# Reshaping a nanobody against cytochrome c oxidase subunit 6B-like protein new16

The target was cytochrome c oxidase subunit 6B-like protein new16, from Sordariaceae.

Target sequence: MVLGLFEQSEADKRAAEVRAGTVAPTRSERQKCWMARDGYFACLDRNNIIDALKDEKAAAKACKAESAEFEKDCAAQWVTYFKKWRVQDIQKKARLKELEAQGAVRMDVNTDFKARE

Starting nanobody, numbered sequentially like the target: EVQLVESGGGVVQPGRSLRLSCAASGFRIFLYTMHWVRQAPGKGLEWIGNIPPDEIIDYNPSLKSLVTISRDDSTNTLYLQMNSLRAEDTAIYYCARGDLGSNPNSLSLKYWGKGTLVTVSS

This is the structural model for those sequences.
Amino acid sequence: MVLGLFEQSEADKRAAEVRAGTVAPTRSERQKCWMARDGYFACLDRNNIIDALKDEKAAAKACKAESAEFEKDCAAQWVTYFKKWRVQDIQKKARLKELEAQGAVRMDVNTDFKARE
Amino acid sequence: EVQLVESGGGVVQPGRSLRLSCAASGFRIFLYTMHWVRQAPGKGLEWIGNIPPDEIIDYNPSLKSLVTISRDDSTNTLYLQMNSLRAEDTAIYYCARGDLGSNPNSLSLKYWGKGTLVTVSS
Repeated sequence: MVLGLFEQSEADKRAAEVRAGTVAPTRSERQKCWMARDGYFACLDRNNIIDALKDEKAAAKACKAESAEFEKDCAAQWVTYFKKWRVQDIQKKARLKELEAQGAVRMDVNTDFKARE
Repeated sequence: EVQLVESGGGVVQPGRSLRLSCAASGFRIFLYTMHWVRQAPGKGLEWIGNIPPDEIIDYNPSLKSLVTISRDDSTNTLYLQMNSLRAEDTAIYYCARGDLGSNPNSLSLKYWGKGTLVTVSS
């Protein structure tokens, strides 16, 4: 008889499968990931870190707890994806601001930025 | 091995609707940004839209009212619903996977299928 050794670990097994990307997360699991992502990004913003993949040491030092939560709640592939996406998003917003400051005509410039939940 | 197989193409009359499928194997589609792209005869590639991991779908503004992208994670299948088809929608339709690190707003597509032909003809 194996007494309760892994009864709680069904939840831990599920979390590991979600992190590994082998199973599709539920809506609730996705929302936890997105909340953890946003918490991490807010920490990067407070610490003026743009590219967490290039500034890994600084990001890990300044945002250790937030990074741990993000990595715990999200598929590893999503962690990398969203870090890269954030850099592109910041660069896109900066480019649009620069064009507006120069008084550029906005024809054919796609300013429709896809909102996150 | 990453494979993408489009299906559901064929000949349809103008004004009709059509749903295309893209069956993915070798990876889970919910982990990546998935794209639909088309190529009309003798033309370049035209981006239709994408569905990223967070499911906030982005469409080519000129096609937004005519198409709907969706994804079924349990069957690992991407869908394109097209409505009110016209002759100018005649094209080969491709699904494609965005690479990790790809700009989600660019057409830098490394993995794509062989396509499915849609012909809109009266």

All structures and binding outcomes here were computed predictions, and none was checked by experiment.

## CDR2 and CDR3 beside the target's aromatic helix

Pro53Leu + Ile56Ser + Asn103Ser was predicted to bind more weakly than the template, meaning the best design so far, here the starting nanobody. Binder Pro53, in CDR2, had rested against target Trp78 and Tyr81. Binder Ile56 had no stable partner, and Asn103 only grazed target Gln88. The variant could not be placed reliably, so its contacts were unknown. Proline restricts the backbone, and losing it may have loosened the loop.

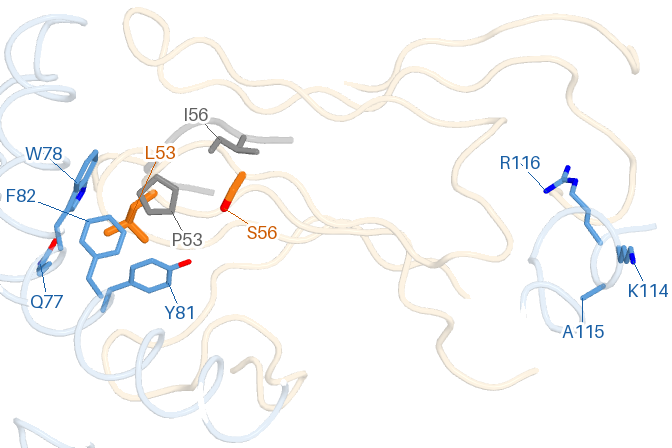
Pro53Leu + Ile56Ser near target Trp78, Tyr81 and Lys114, with old side chains gray, new ones orange and target residues blue. Each close-up shows one of several predicted models, with close polar atoms joined by dashes; some don't hold up in repeat predictions, and the text doesn't count them.

The Pro53Leu + Ile57Thr + Ser102Phe variant was a worse predicted binder than the template. It too lacked a dependable pose. Binder Ile57 had made no lasting contact, and Ser102 only brushed target Gln88. The repeated loss of proline made it a suspect, although neither design isolated that change.

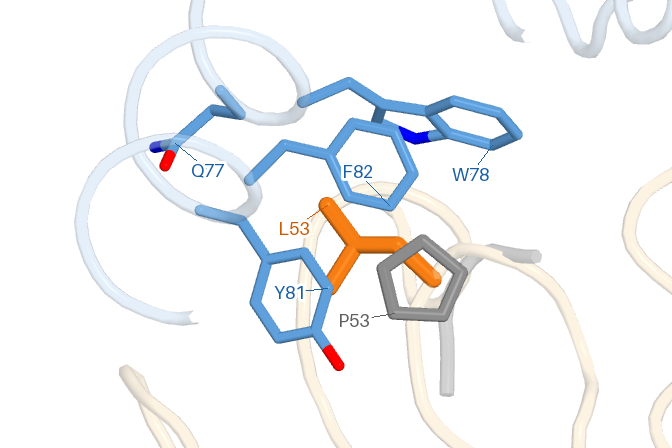
Pro53Leu beside target Gln77, Trp78, Tyr81 and Phe82.

Variant Asp58Asn + Pro104Thr showed a gain in predicted affinity and became the template. Binder Asp58 had lain against target Lys114, and binder Pro104 against target Trp85, yet neither replacement held a steady contact. The nanobody shifted, and its Asp54 lost a salt bridge to target Arg37. These losses did not explain the gain.

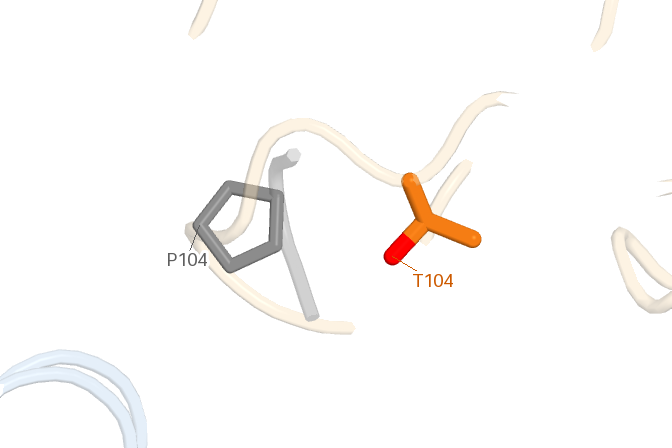
Pro104Thr, with the old binder laid onto the new pose and no target residue near enough to draw.

With Pro52Leu + Asp54Glu + Leu100Ile + Ser102Asp, predicted binding moved downward. No trustworthy pose emerged. In the template, binder Ser102 had hydrogen-bonded to target Gln88, and binder Asp54 had leaned on target Trp34 and Phe82. Binder Pro52 and Leu100 both skimmed target Tyr81. Placing a charge at position 102 may have been costly, but any of the changes could have contributed.

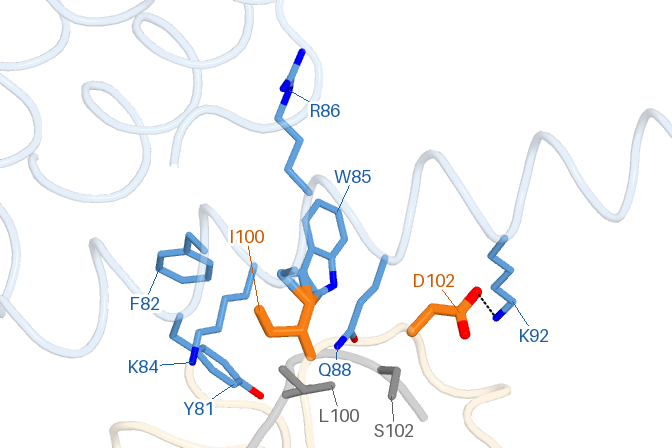
Leu100Ile + Ser102Asp near target Tyr81, Lys84, Trp85 and Gln88.

## The three loops from target Gly21 to Gln88

When Leu31Phe + Asp54Gly + Asp99Tyr was introduced into the template, predicted binding was greatly weakened. Binder Leu31, in CDR1, had fitted against target Gly21 and Gln77, while binder Asp99 had no regular partner. The new arrangement was uncertain. A ring may have been too bulky at position 31, and glycine at 54 removed the side chain that had met target Trp34 and Phe82.

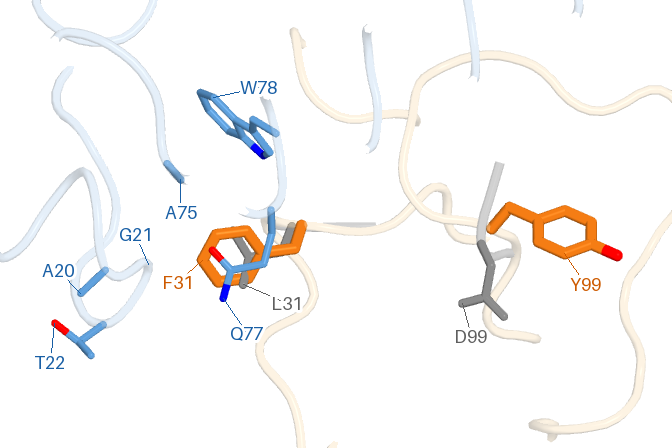
Leu31Phe + Asp99Tyr, laid onto the earlier design's pose, near target Gly21, Gln77 and Trp78.

For Leu31Trp + Asp54Phe + Gly101Leu, predicted binding was much lower. Each change added bulk at the interface, and the design found no convincing position. Binder Gly101 had lain just within reach of target Tyr81, Trp85 and Gln88. This design and the previous one both made position 31 aromatic and removed the acid at 54, so those possible causes could not be separated.

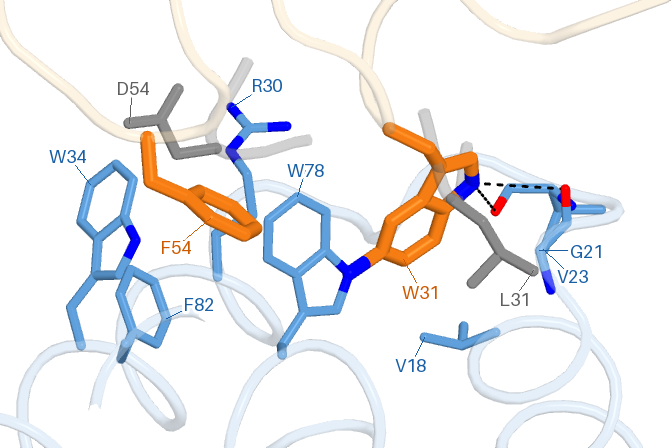
Leu31Trp + Asp54Phe near target Gly21, Trp34, Trp78 and Phe82.

Leu100Asp + Ser102Leu + Ser106Ile was predicted to bind more strongly than the template and was carried forward. Binder Leu100 had only grazed target Tyr81 and Lys84, whereas aspartate formed a salt bridge with that lysine. Binder Leu102 traded serine's hydrogen bond to target Gln88 for packing against target Tyr81, Trp85 and Gln88. Binder Ile106 reached target Phe113, where serine had held no contact. The pose moved, and binder Tyr32 settled against target Gln77.

Each change made chemical sense, pairing an acid with a base or a nonpolar side chain with aromatic rings, but their separate contributions were unknown.

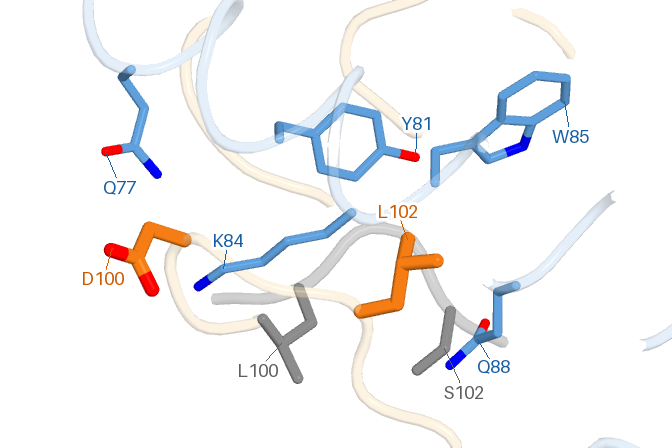
Ser102Leu + Leu100Asp near target Tyr81, Lys84, Trp85 and Gln88, with the old binder laid onto the new pose.

## Around target Trp78, Tyr81 and Trp85

The Phe30Leu + Pro52Trp + Gly101Gln variant was a far worse predicted binder than the template. Binder Phe30 had nestled against target Val23, Ala24, Pro25 and Trp78, with a backbone hydrogen bond to that tryptophan. No reliable pose remained. Leucine may have filled this nonpolar patch less completely, while larger residues at binder positions 52 and 101 may have crowded target Tyr81.

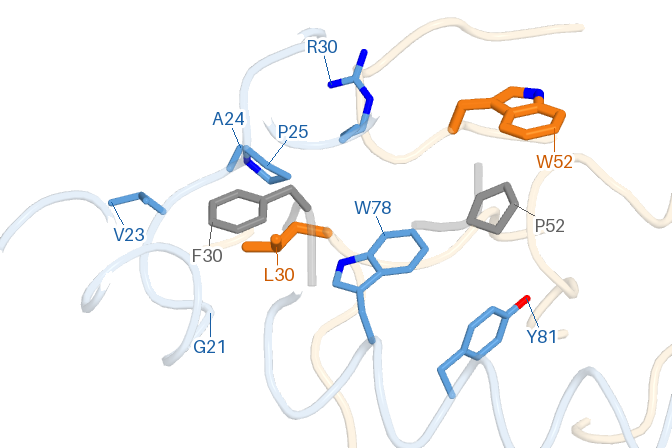
Phe30Leu + Pro52Trp near target Val23, Pro25, Trp78 and Tyr81.

Variant Leu102Trp + Asn105Leu showed a large loss in predicted affinity. Its placement was unresolved. Binder Leu102 had sat against target Tyr81, Trp85 and Gln88, and a rigid indole might not have fitted there. Alternatively, leucine may have been a poor substitute for binder Asn105, which had brushed the target's charged Arg116 and Glu117.

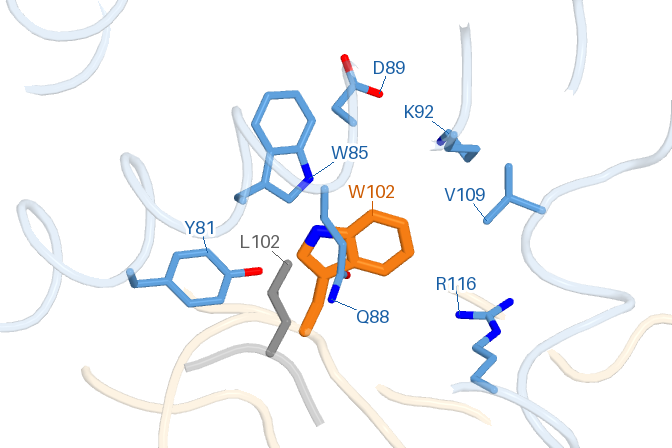
Leu102Trp, laid onto the earlier design's pose, near target Tyr81, Trp85 and Gln88.

With Phe30His + Asp54Glu, predicted binding went sharply downward. Binder His30 kept contact with target Ala24 and Pro25 and the backbone hydrogen bond to target Trp78. It also hydrogen-bonded to the backbone of target Val23, but no longer packed against that valine or the tryptophan. Binder Glu54 reached beyond target Phe82 to Trp34 and Tyr81, hydrogen-bonding to the tyrosine. One reading was that new hydrogen bonds could not repay the loss of phenylalanine's nonpolar fit.

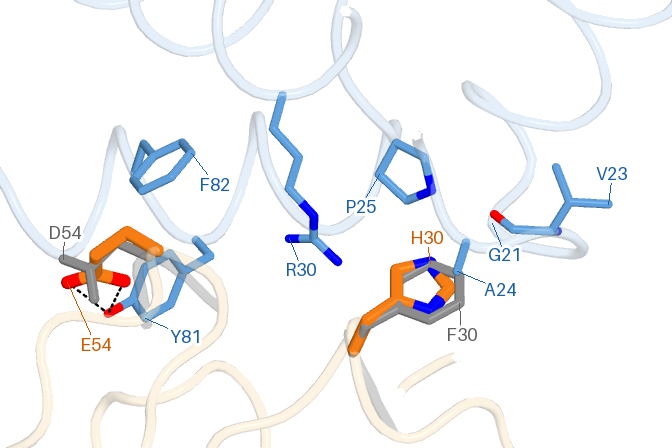
Phe30His + Asp54Glu near target Val23, Pro25, Tyr81 and Phe82.

When Asp100Trp + Gly101Leu was introduced, modelled binding was severely weakened. Binder Trp100 leaned on target Tyr81 in place of the salt bridge to target Lys84, and binder Leu101 made only glancing contacts. As the nanobody moved, its Leu31 gained target Trp78, but its Tyr32, Pro53 and Asp54 lost their packing against target Gln77, Tyr81 and Phe82, respectively. Added bulk in CDR3 seemed to have displaced the other loops.

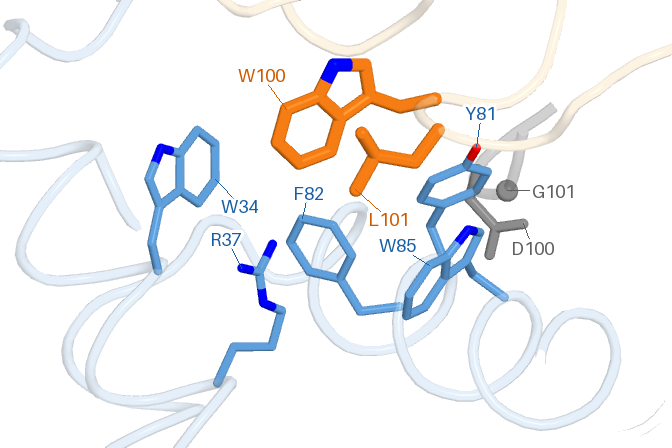
Asp100Trp + Gly101Leu near target Tyr81, Phe82 and Trp85, with the old binder laid onto the new pose.

For Pro53Glu + Tyr59Leu, expected binding was far lower. The complex could not be modelled with confidence. Binder Tyr59 had no consistent target contact, whereas Pro53 had lain against the rings of target Trp78 and Tyr81. A carboxylate is costly to shield from water and probably suited that surface less well than compact, nonpolar proline.

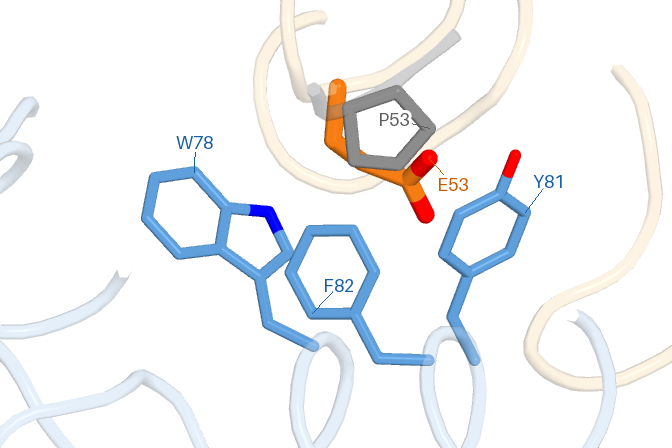
Pro53Glu, laid onto the earlier design's pose, beside target Trp78, Tyr81 and Phe82.

Pro53Glu + Asn58Asp + Asp100Glu + Thr104Ser was predicted to bind much more weakly than the template. Again no pose was dependable. Binder Asn58 had lacked a stable partner, and Thr104 had only skimmed target Gln88 and the target's C-terminal tail. Glutamate at 100 kept the charge that had paired with target Lys84 but lengthened its reach. Loss of binder Pro53 remained a plausible cause.

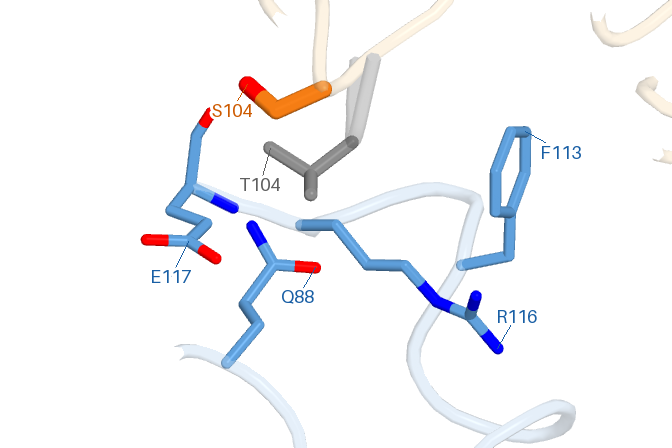
Thr104Ser, laid onto the earlier design's pose, near target Gln88, Phe113, Arg116 and Glu117.

The Phe30Met + Asp54Ala + Asn103Ser variant was a much poorer predicted binder than the template. Its contacts could not be established. Flexible methionine may have matched target Pro25 and Trp78 less well than a flat ring, and alanine shortened the side chain that had met target Phe82. Binder Asn103 had scarcely reached target Phe113, making it a less obvious cause.

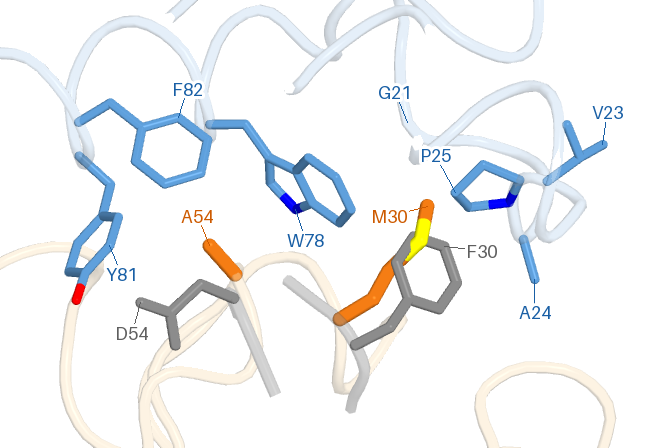
Phe30Met + Asp54Ala near target Val23, Pro25, Trp78 and Phe82.

Variant Phe30Tyr + Asp100Thr + Leu102Gly + Thr104Ile suffered a steep loss in computed affinity. It had no well-defined pose. The changes added a hydroxyl at the nonpolar patch by target Trp78, removed the charge facing target Lys84 and deleted the side chain against target Tyr81 and Trp85. Binder Thr104 had made only light contacts. With so much disturbed, no single change could be blamed.

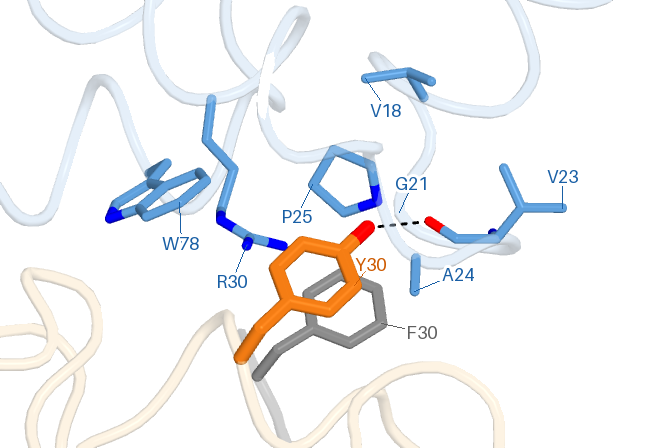
Phe30Tyr near target Val23, Ala24, Pro25 and Trp78.

## The target's C-terminal tail and binder position 54

With Thr33Gly + Asn103Ser + Asn105Ser, predicted binding moved upward, giving a new template. Binder Thr33 and Asn103 had grazed target Tyr81 and Phe113, respectively, and their smaller replacements held no steady contacts. Binder position 105 exchanged a light touch on target Arg116 and Glu117 for one on Phe113.

The pose shifted, and binder Asp54 now packed against target Tyr81 and hydrogen-bonded to both it and target Trp85. Meanwhile, binder Tyr32 and Pro53 lost their packing against target Gln77 and Trp78, respectively, and binder Asp100 lost its salt bridge. Trimming marginal side chains may have let the nanobody settle more favorably.

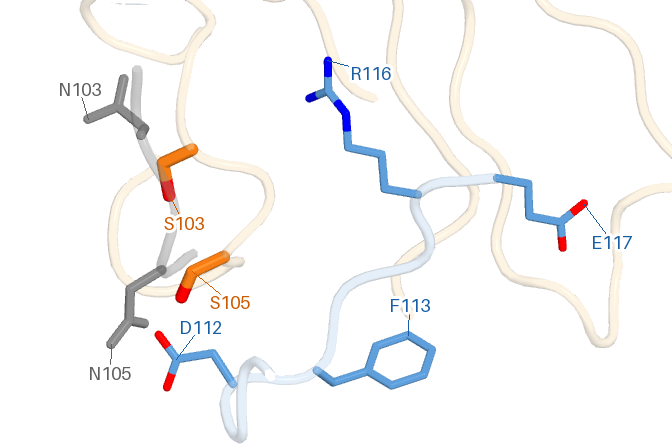
Asn105Ser + Asn103Ser near target Asp112, Phe113, Arg116 and Glu117.

When Asp54Glu + Ile57Thr + Gly98Asp + Leu107Ser was introduced, predicted binding improved, and these changes were kept. Binder Ser107 made hydrogen bonds to target Glu117, including through its backbone, where leucine had no lasting contact. Binder Glu54 kept target Tyr81 and Phe82 but lost the bond to target Trp85. Binder positions 57 and 98 stayed without partners.

Elsewhere, binder His35 met target Phe113, and the backbones of binder Leu31 and Leu45 bonded to target Gln77 and Glu117, respectively. Binder Glu55 left target Trp34. Firmer anchoring of the tail was a plausible source of the gain, though no design isolated it.

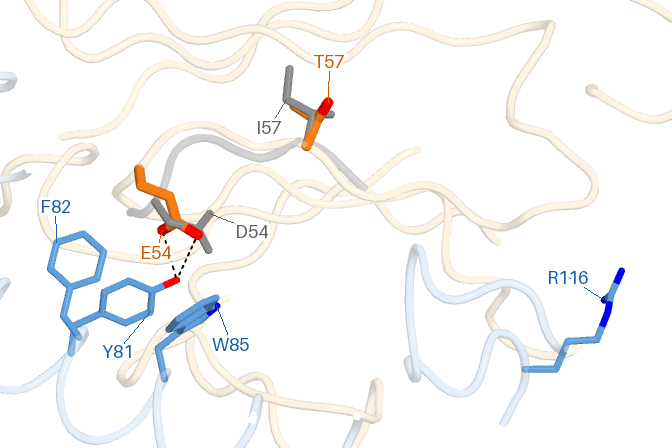
Asp54Glu + Ile57Thr near target Tyr81, Phe82, Trp85 and Arg116.

For Glu54Asp + Asp100Thr + Leu102Gly, predicted binding was much lower. Binder Leu102 had packed against target Tyr81, Lys84, Trp85 and Gln88, a surface that glycine hardly reached. Binder Asp54 left target Tyr81 for Trp34 and a salt bridge with Arg37. In the shifted pose, the backbones of binder Thr100 and Ser103 bonded to target Gln88, but CDR1 lost interactions with target Gly21, Thr22 and Gln77. The new polar contacts apparently could not offset these losses.

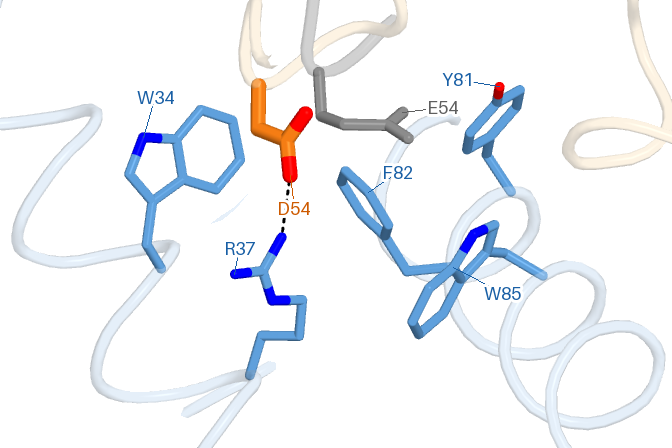
Glu54Asp near target Trp34, Arg37, Tyr81 and Phe82.

## The whole interface

The best design combined Thr33Gly + Asp54Glu + Ile57Thr + Asp58Asn + Gly98Asp + Leu100Asp + Ser102Leu + Asn103Ser + Pro104Thr + Asn105Ser + Ser106Ile + Leu107Ser. It was predicted to bind far better than the starting nanobody, with a confidently modelled interface.

Final sequence: EVQLVESGGGVVQPGRSLRLSCAASGFRIFLYGMHWVRQAPGKGLEWIGNIPPEEITNYNPSLKSLVTISRDDSTNTLYLQMNSLRAEDTAIYYCARDDDGLSTSISSLKYWGKGTLVTVSS

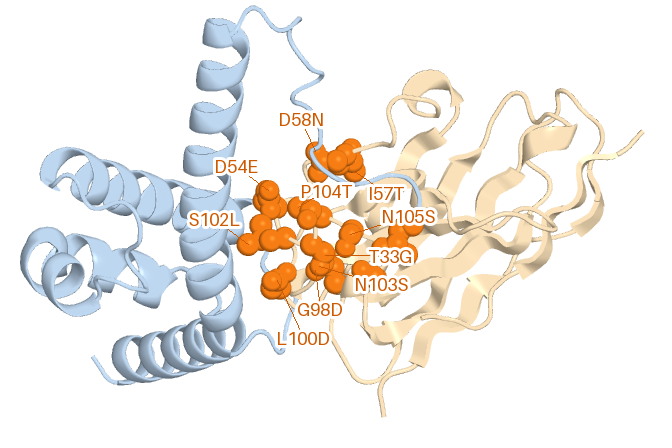
The final complex, with the target pale blue, the binder pale orange and side chains that differ from the start as orange spheres.

The predictions favored closely fitting nonpolar side chains on the binder: Phe30 against target Val23 to Pro25 and Trp78, Leu31 against target Gly21 and Gln77, Pro53 against target Trp78 and Tyr81, and Leu102 against target Tyr81 and Trp85. Around them, the preferred binder had an acid at 54 bonding to target Tyr81, and its unchanged Glu55 and Asp73 paired with target Arg30. The salt bridge from binder Asp100 appeared dispensable.

Along the tail, the favored arrangement set binder His35, Trp47 and Ile106 against target Phe113 and paired binder Glu46 with target Arg116. The binder's small, polar Ser105 and Ser107 bonded to target Glu117, supported by backbone hydrogen bonds along the tail.

Although changes always came in groups, the predictions consistently disfavored designs that replaced binder Phe30 or Pro53, removed the acid at 54, enlarged positions 31, 52 or 101, or put glycine or an aromatic residue at 102.